The target was Immunity protein 8 from Actinomycetes, or possibly a single domain of it, and the binder was a helical miniprotein of 72 residues.

Target sequence: MHAEIRYLHTPDMEPDTYVPDDPDRFLFLVQMLAGPVGEPGEESFDFEVCTPGWLHQQVQQDGLRNGRHHVIVDTFDWPALQTYFQNLVATCTGADWNEVSAKLARYGRWEFEDYTPAPDKA

Starting binder: RSEIYREVFFFVKENGEEELEELYYQYKGEAKEGNTEKAIEIVEQMRDLAKDNPKLYSAYDMFEELIEELKQ

Backbone model:
């Protein structure tokens, strides 16, 4: 089974017009909607795209930072990011969607990674 | 319509605060597990939050549409 990208959502900026105020220090969110090839449905995987300069600033402020779900780039290049996400999805394969999504979750924050069923209500 | 699911996703991610986002993730989890009645109950809570918040008034009908889609 292979995943495919249904949509890339960028709530903080518009890729076609985005110009970072500081080209060496920026961060934006990419929400990748991905689902199984040839089947309906999609789930979200969130990525924080940032520069080393932005990360350096965060580490100076907070002491350390867990880099989970970050994509570290030298410059803003939307076509290069799209290629990265396509290659990521192409390499995260498995027997079923549970296996594929578990692999994608190594790189992006999966919407269900912390899900716990709610207790029954009276 | 399948469009309602993405509309809700975009709205919550762009306009949601902690309580609305938490309900949204719980709704998604219950729907994924096939617990449709619980999923509807949670979306009803999201709708009720939108009714009480003027900034979210535009979302009331959107959550109503999602509830109707889930019942099908």
């Amino acid at each position: 089974m292979h995943a495919e990208i249904r949509y890339l959502h960028t709530p903080d900026m518009e890729p076609d017009t985005y110009v970072p105020d500081d080209p060496d220090r920026f961060l934006f969110l990419v929400q990748m909607l991905a689902g199984p090839v040839g089947e309906p449905g999609e789930e979200s995987f969130d990525f924080e795209v940032c520069t080393p300069g932005w990360l350096h600033q965060q580490v100076q402020q907070d002491g350390l930072r867990n880099g989970r779900h970050h994509v570290i780039v030298d410059t803003f290049d939307w076509p290069a990011l799209q290629t990265y996400f396509q290659n990521l999805v192409a390499t995260c394969t498995g027997a079923d969607w549970n296996e594929v999504s578990a692999k994608l979750a190594r790189y992006g924050r999966w919407e269900f990674e912390d899900y716990t069923p709610a207790p029954d209500k009276a | 319509r399948s469009e309602i699911y993405r509309e809700v996703f975009f709205f919550v991610k762009e306009n949601g605060e902690e309580e609305l986002e938490e309900l949204y993730y719980q709704y998604k989890g219950e729907a994924k597990e096939g617990n449709t009645e619980k999923a509807i109950e949670i979306v009803e809570q999201m709708r009720d939050l939108a009714k009480d918040n003027p900034k979210l008034y535009s979302a009331y009908d959107m959550f109503e549409e999602l509830i109707e889609e889930l019942k099908q």

The target's site spanned a strand surface, including Y7, H9, L33, S44 and D46, and loops bearing the acidic E42, E43 and E111 and the aromatic F112 and Y115.

A script chose the replacements, applying each step to the best design so far. Every structure and effect described here came from a computer prediction of the interface, with nothing measured.

## Step 1: R6K, F9I, E30D and K32L

Together, the binder replacements R6K, F9I, E30D and K32L were predicted to diminish binding. Neither the starting binder nor this variant could be placed reliably on the target, so no contacts explained the difference. The starting sequence stayed.

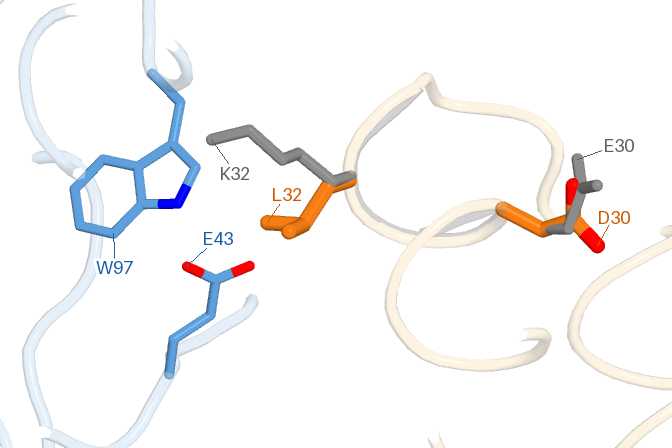
K32L and E30D near target E43 and W97, with the old binder laid onto the new pose, old side chains in gray, new ones in orange and target residues in blue. Here and below, any dashes link polar atoms that lie close in one sampled model; the discussion ignores those that don't recur across predictions.

## Step 2: K28R

K28R, in the binder's second helix, was expected to help and was kept. A credible pose emerged, in which the arginine formed a salt bridge with target E111, hydrogen-bonded to the backbone of target E42 and rested against target F112. Lysine is also positive, but arginine's flat tip offers more hydrogen-bond donors, which probably suited this meeting of acid, backbone and ring.

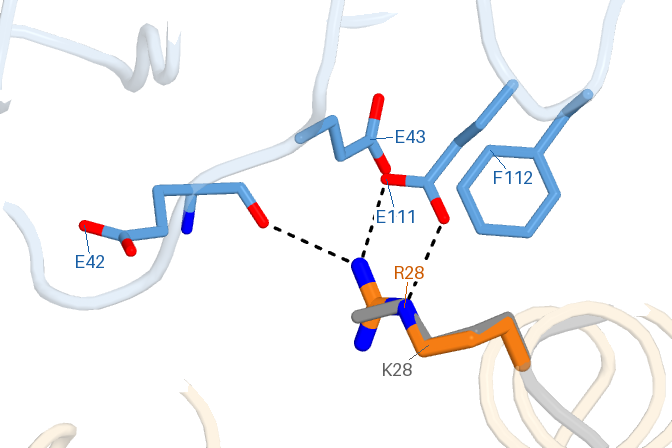
K28R among target E42, E43, E111 and F112.

## Step 3: R28L and K38I

The pair R28L and K38I was expected to hurt and was dropped. The binder no longer had a dependable pose. Leucine could not reproduce the arginine's polar bonds, a likelier cause than the change to binder K38, which had only grazed target A118 from the third helix.

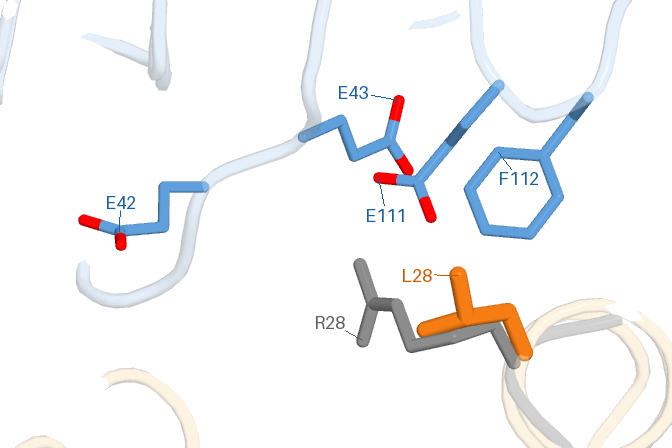
R28L near target E42, E43, E111 and F112, with the variant laid onto the earlier design's pose.

## Step 4: Y25L and E33A

Y25L and E33A, both in the second helix, were predicted to boost binding greatly and were carried forward. Binder Y25 had hydrogen-bonded to the backbone of target Y115, whereas leucine nestled against target F112 and Y115. Binder E33 had leaned on target Y115 and P117, while alanine made no lasting contact. A backbone hydrogen bond from binder G29 to target Y115 also disappeared.

A nonpolar fit against the two rings may have outweighed those losses, though neither replacement was tested alone.

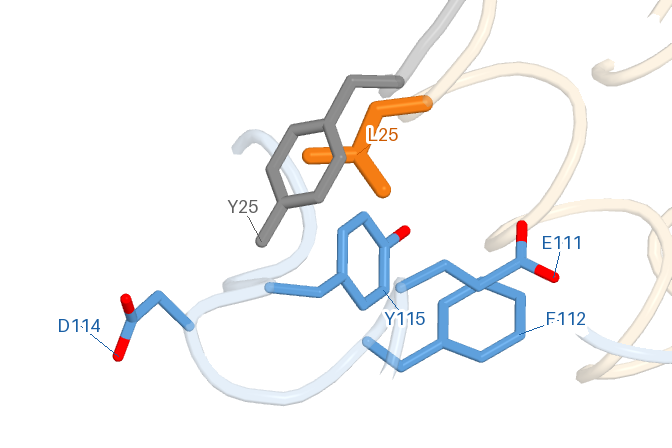
Y25L beside target E111, F112, D114 and Y115.

## Step 5: R28M

On its own, R28M was predicted to diminish binding sharply, so arginine stayed. The pose became uncertain. Methionine is long and flexible but cannot form the salt bridge to target E111 or donate a hydrogen bond to the backbone of target E42, suggesting that length alone was insufficient here.

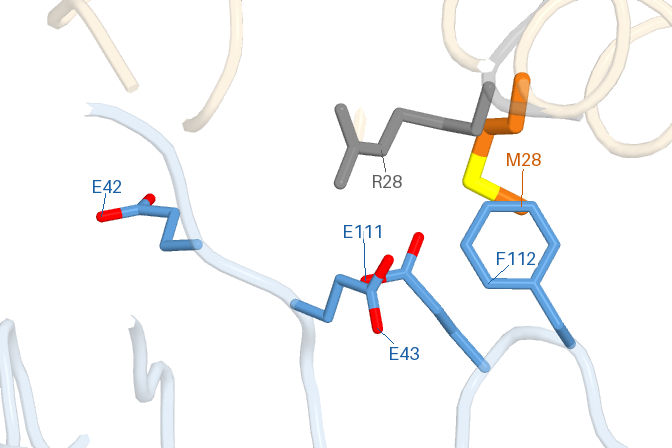
R28M with target E42, E43, E111 and F112.

## Step 6: R6P, Q26H and K32Q

Combining R6P, Q26H and K32Q was expected to hurt badly, and none was kept. Binder R6 had formed a salt bridge with target E42 and touched target L33, while binder K32 had paired with target E43 and lain against F112. Binder Q26 had only skimmed the target's 115–118 stretch.

The variant had no reliable pose. Removing two positive charges could explain that, as could putting a helix-breaking proline in the first helix.

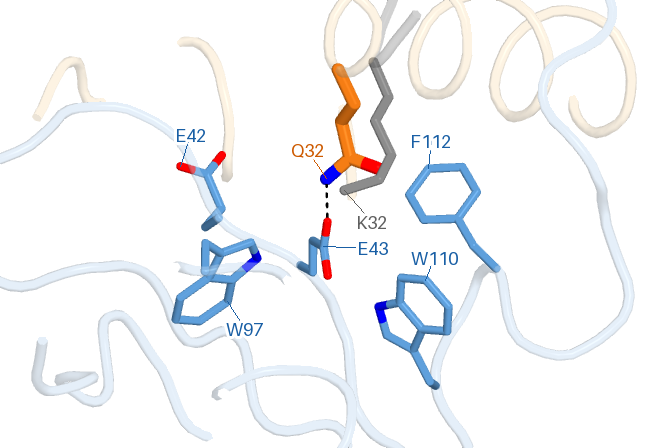
K32Q near target E42, E43, W97, W110 and F112.

## Step 7: K32H and K38E

K32H with K38E was predicted to diminish binding severely and was discarded. The binder's placement became doubtful. Histidine, shorter and mostly neutral, was probably a poor substitute in the salt bridge to target E43. Binder K38 had also brushed target A118 and D120, so a glutamate there may have added repulsion.

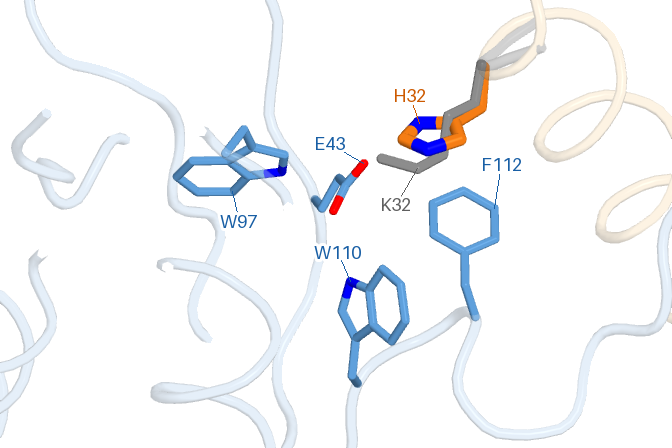
K32H alongside target E43, W97, W110 and F112.

## Step 8: R28N and G29L

The neighboring replacements R28N and G29L were expected to hurt greatly, leaving the best design so far unchanged. No trustworthy pose remained. Asparagine lacked the reach and charge that had connected binder R28 to target E111. Leucine may also have crowded target F112 and Y115, which the small glycine had just touched.

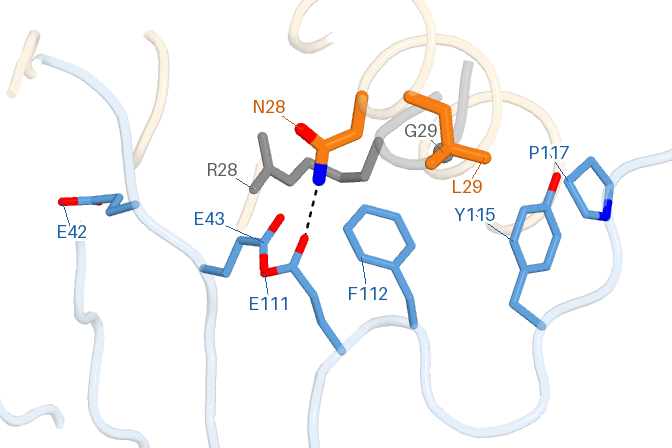
R28N and G29L with target E42, E43, E111, F112, Y115 and P117.

## Step 9: Y5R, F9L and Y57K

Y5R, F9L and Y57K were predicted to boost binding, and all three were adopted. In the first helix, binder F9 had covered target H9, Q31, L33 and S44, while leucine only grazed the last two. Binder positions 5 and 57 made no steady contact before or after.

Nearby, binder R6 gained contact with target Y7, binder K13 traded contact with target Q31 for a salt bridge to D46, and binder E14 lost a hydrogen bond to target H9. The helix may have settled more favorably, but no single replacement could be credited.

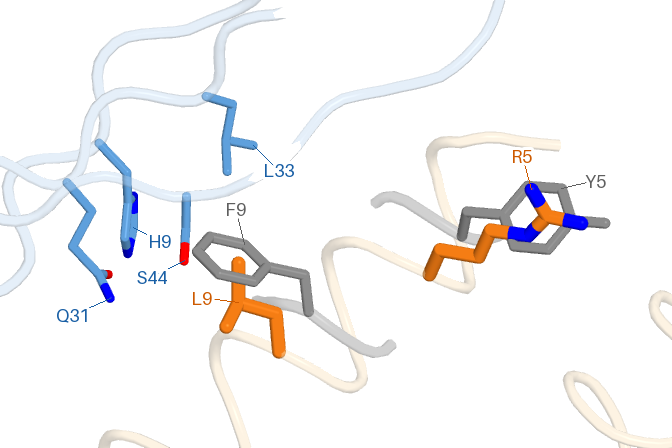
F9L and Y5R with target H9, Q31, L33 and S44.

## Step 10: F10M

The single first-helix replacement F10M was expected to hurt considerably and was rejected. Methionine lay against target Y7 and H9, just as phenylalanine had. Elsewhere, binder L25 lost touch with target F112, although binder R5 gained a salt bridge to target E42 and binder K13 regained contact with target Q31.

These shifts did not clearly explain so large an effect. A rigid ring perhaps fitted the target's two rings better than a flexible chain did.

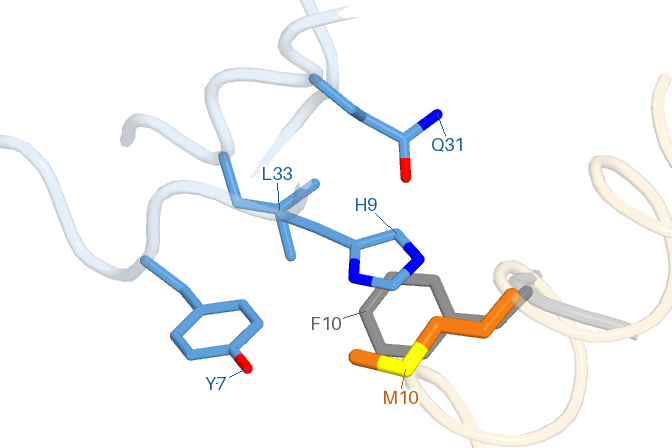
F10M facing target Y7, H9, Q31 and L33.

## Step 11: R6Y, L25I and K32Y

As a set, R6Y, L25I and K32Y were predicted to diminish binding steeply and were left behind. The pose was no longer dependable. Neutral tyrosines could not preserve the salt bridges to target E42 and E43, and isoleucine, which branches closer to the backbone than leucine, may have fitted target F112 and Y115 less well.

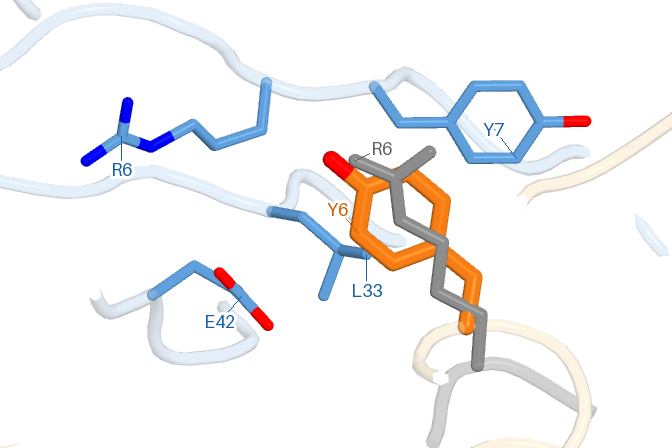
Binder replacement R6Y near the target's own R6, Y7, L33 and E42.

## Step 12: K13N and R28Q

K13N plus R28Q was expected to hurt severely, and neither was retained. The charges that had paired with target D46 and E111 were gone, as was any reliable pose. Glutamine can donate hydrogen bonds but is neutral, so the result fitted a preference for arginine at binder position 28, though K13N may have contributed.

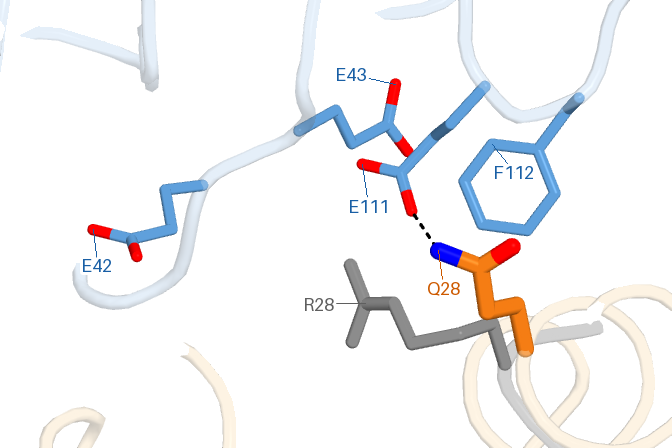
R28Q beside target E42, E43, E111 and F112.

## Step 13: S2N, N15Q, E21A and F63I

S2N, N15Q, E21A and F63I were expected to help and joined the best design so far. Near the binder's N terminus, N2 rested on target E42, where serine had made no lasting contact. Binder R5 also gained packing and a salt bridge with that glutamate. The other three positions had no steady target contact before or after, but could have acted through the fold.

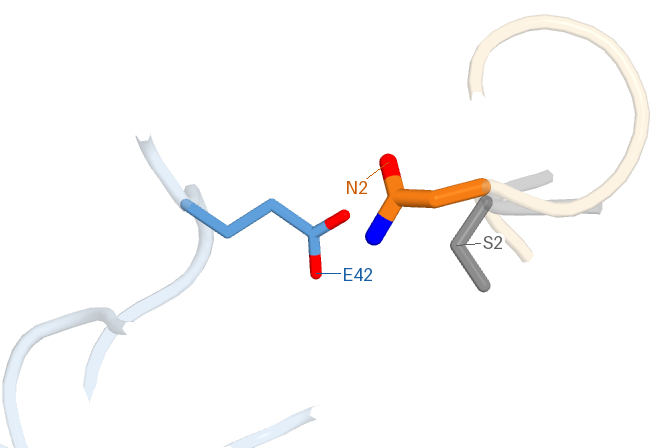
S2N next to target E42.

## Step 14: F10Q, K13N and G29W

The combination of F10Q, K13N and G29W was predicted to diminish binding greatly and was set aside. Glutamine lost the phenylalanine's hold on target Y7 and H9, and asparagine merely brushed target P11 in place of the salt bridge to D46. Binder R5 also let go of target E42. Tryptophan spread across target F112, Y115 and P117, beyond the glycine's light touch, but that evidently did not compensate.

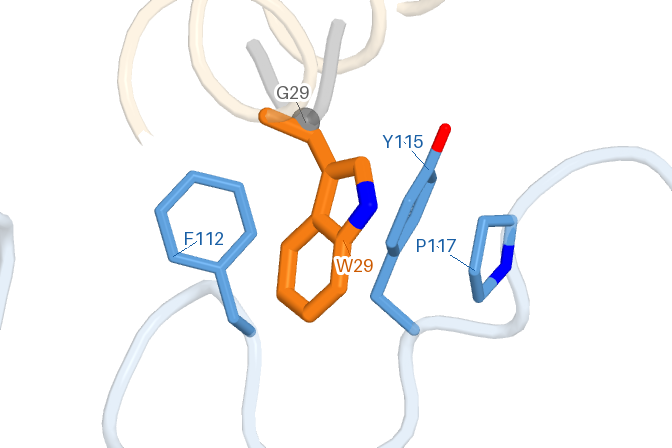
G29W against target F112, Y115 and P117.

## Step 15: L9Y, K13H, Q26F and N35K

Taken together, L9Y, K13H, Q26F and N35K were expected to hurt and were not kept. Tyrosine made fuller contact than leucine, hydrogen-bonding to target Q31 and S44. Binder K35, in a loop, found a new salt bridge with target D120, and binder F26 lay on target Y115 as glutamine had.

However, binder H13 exchanged the salt bridge to target D46 for a hydrogen bond to Q31, and binder R6 slipped off target Y7. Those losses may have outweighed the added contacts.

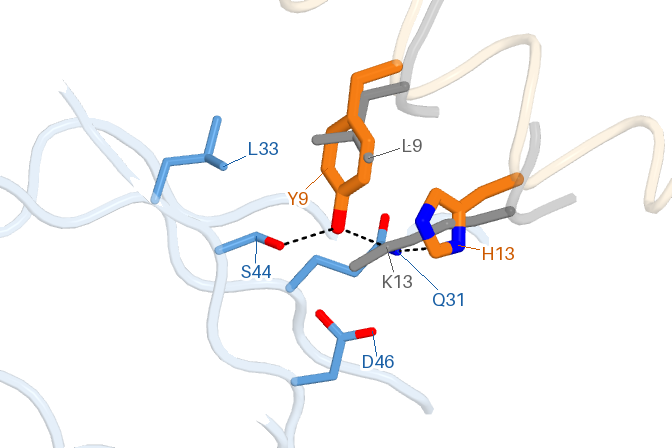
L9Y and K13H near target Q31, L33, S44 and D46.

## Step 16: E14K, Y24N and E65K

E14K, Y24N and E65K were predicted to boost binding and were kept. Binder Y24 had grazed target E111, and none of the new side chains made steady contact. Binder K32 gained packing against target E43, while binder R5 lost its hold on target E42. The contacts did not explain the gain, though a more positive binder may have suited this acidic site.

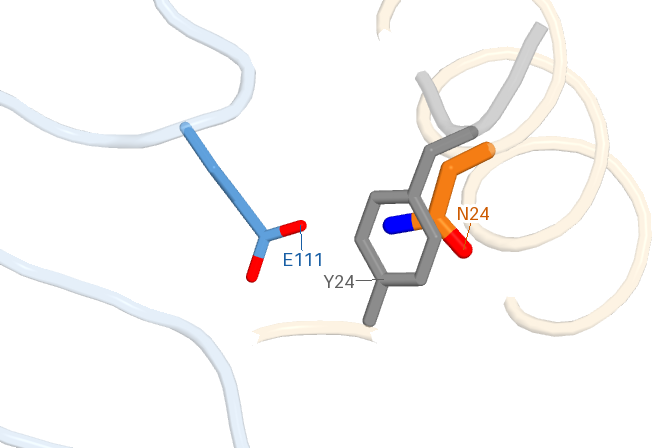
Y24N near target E111.

## What the predictions favored

Step 16 produced the overall best design, with a confidently modelled interface and far better predicted binding than the start.

Final binder: RNEIRREVLFFVKKQGEEELAELNLQYRGEAKAGNTEKAIEIVEQMRDLAKDNPKLKSAYDMIEKLIEELKQ

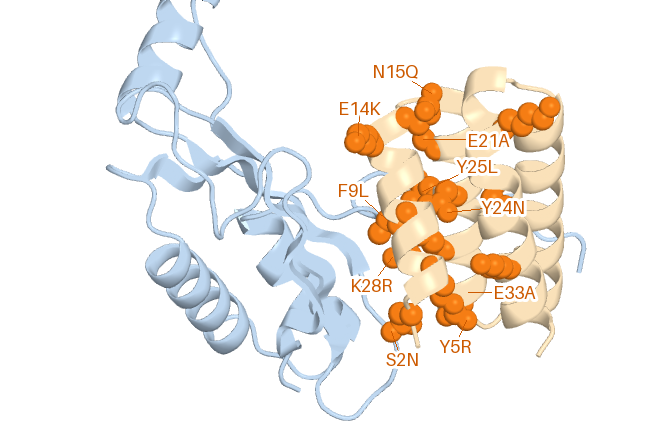
The final complex, with the target in pale blue, the binder in pale orange and side chains that differ from the start as orange spheres.

Two binder helices carried most of the interface. On the second, the predictions favored arginine at 28, joining target E111, F112 and the E42 backbone. They also favored designs with leucine at 25 against target F112 and Y115, and lysine at 32 paired with target E43. Binder Q26 ended up against target Y115, hydrogen-bonded to the backbone of T116 and A118.

On the first helix, they favored phenylalanine at 10 against target Y7, H9 and L33, flanked by arginine at 6 and lysine at 13 for target E42 and D46. Only binder positions 10 and 28 were tested alone, so those preferences were the best supported.

The changes to avoid, by these predictions, were neutralizing the binder's charges at 6, 13, 28 and 32 or removing its ring at 10, even in exchange for new contacts elsewhere.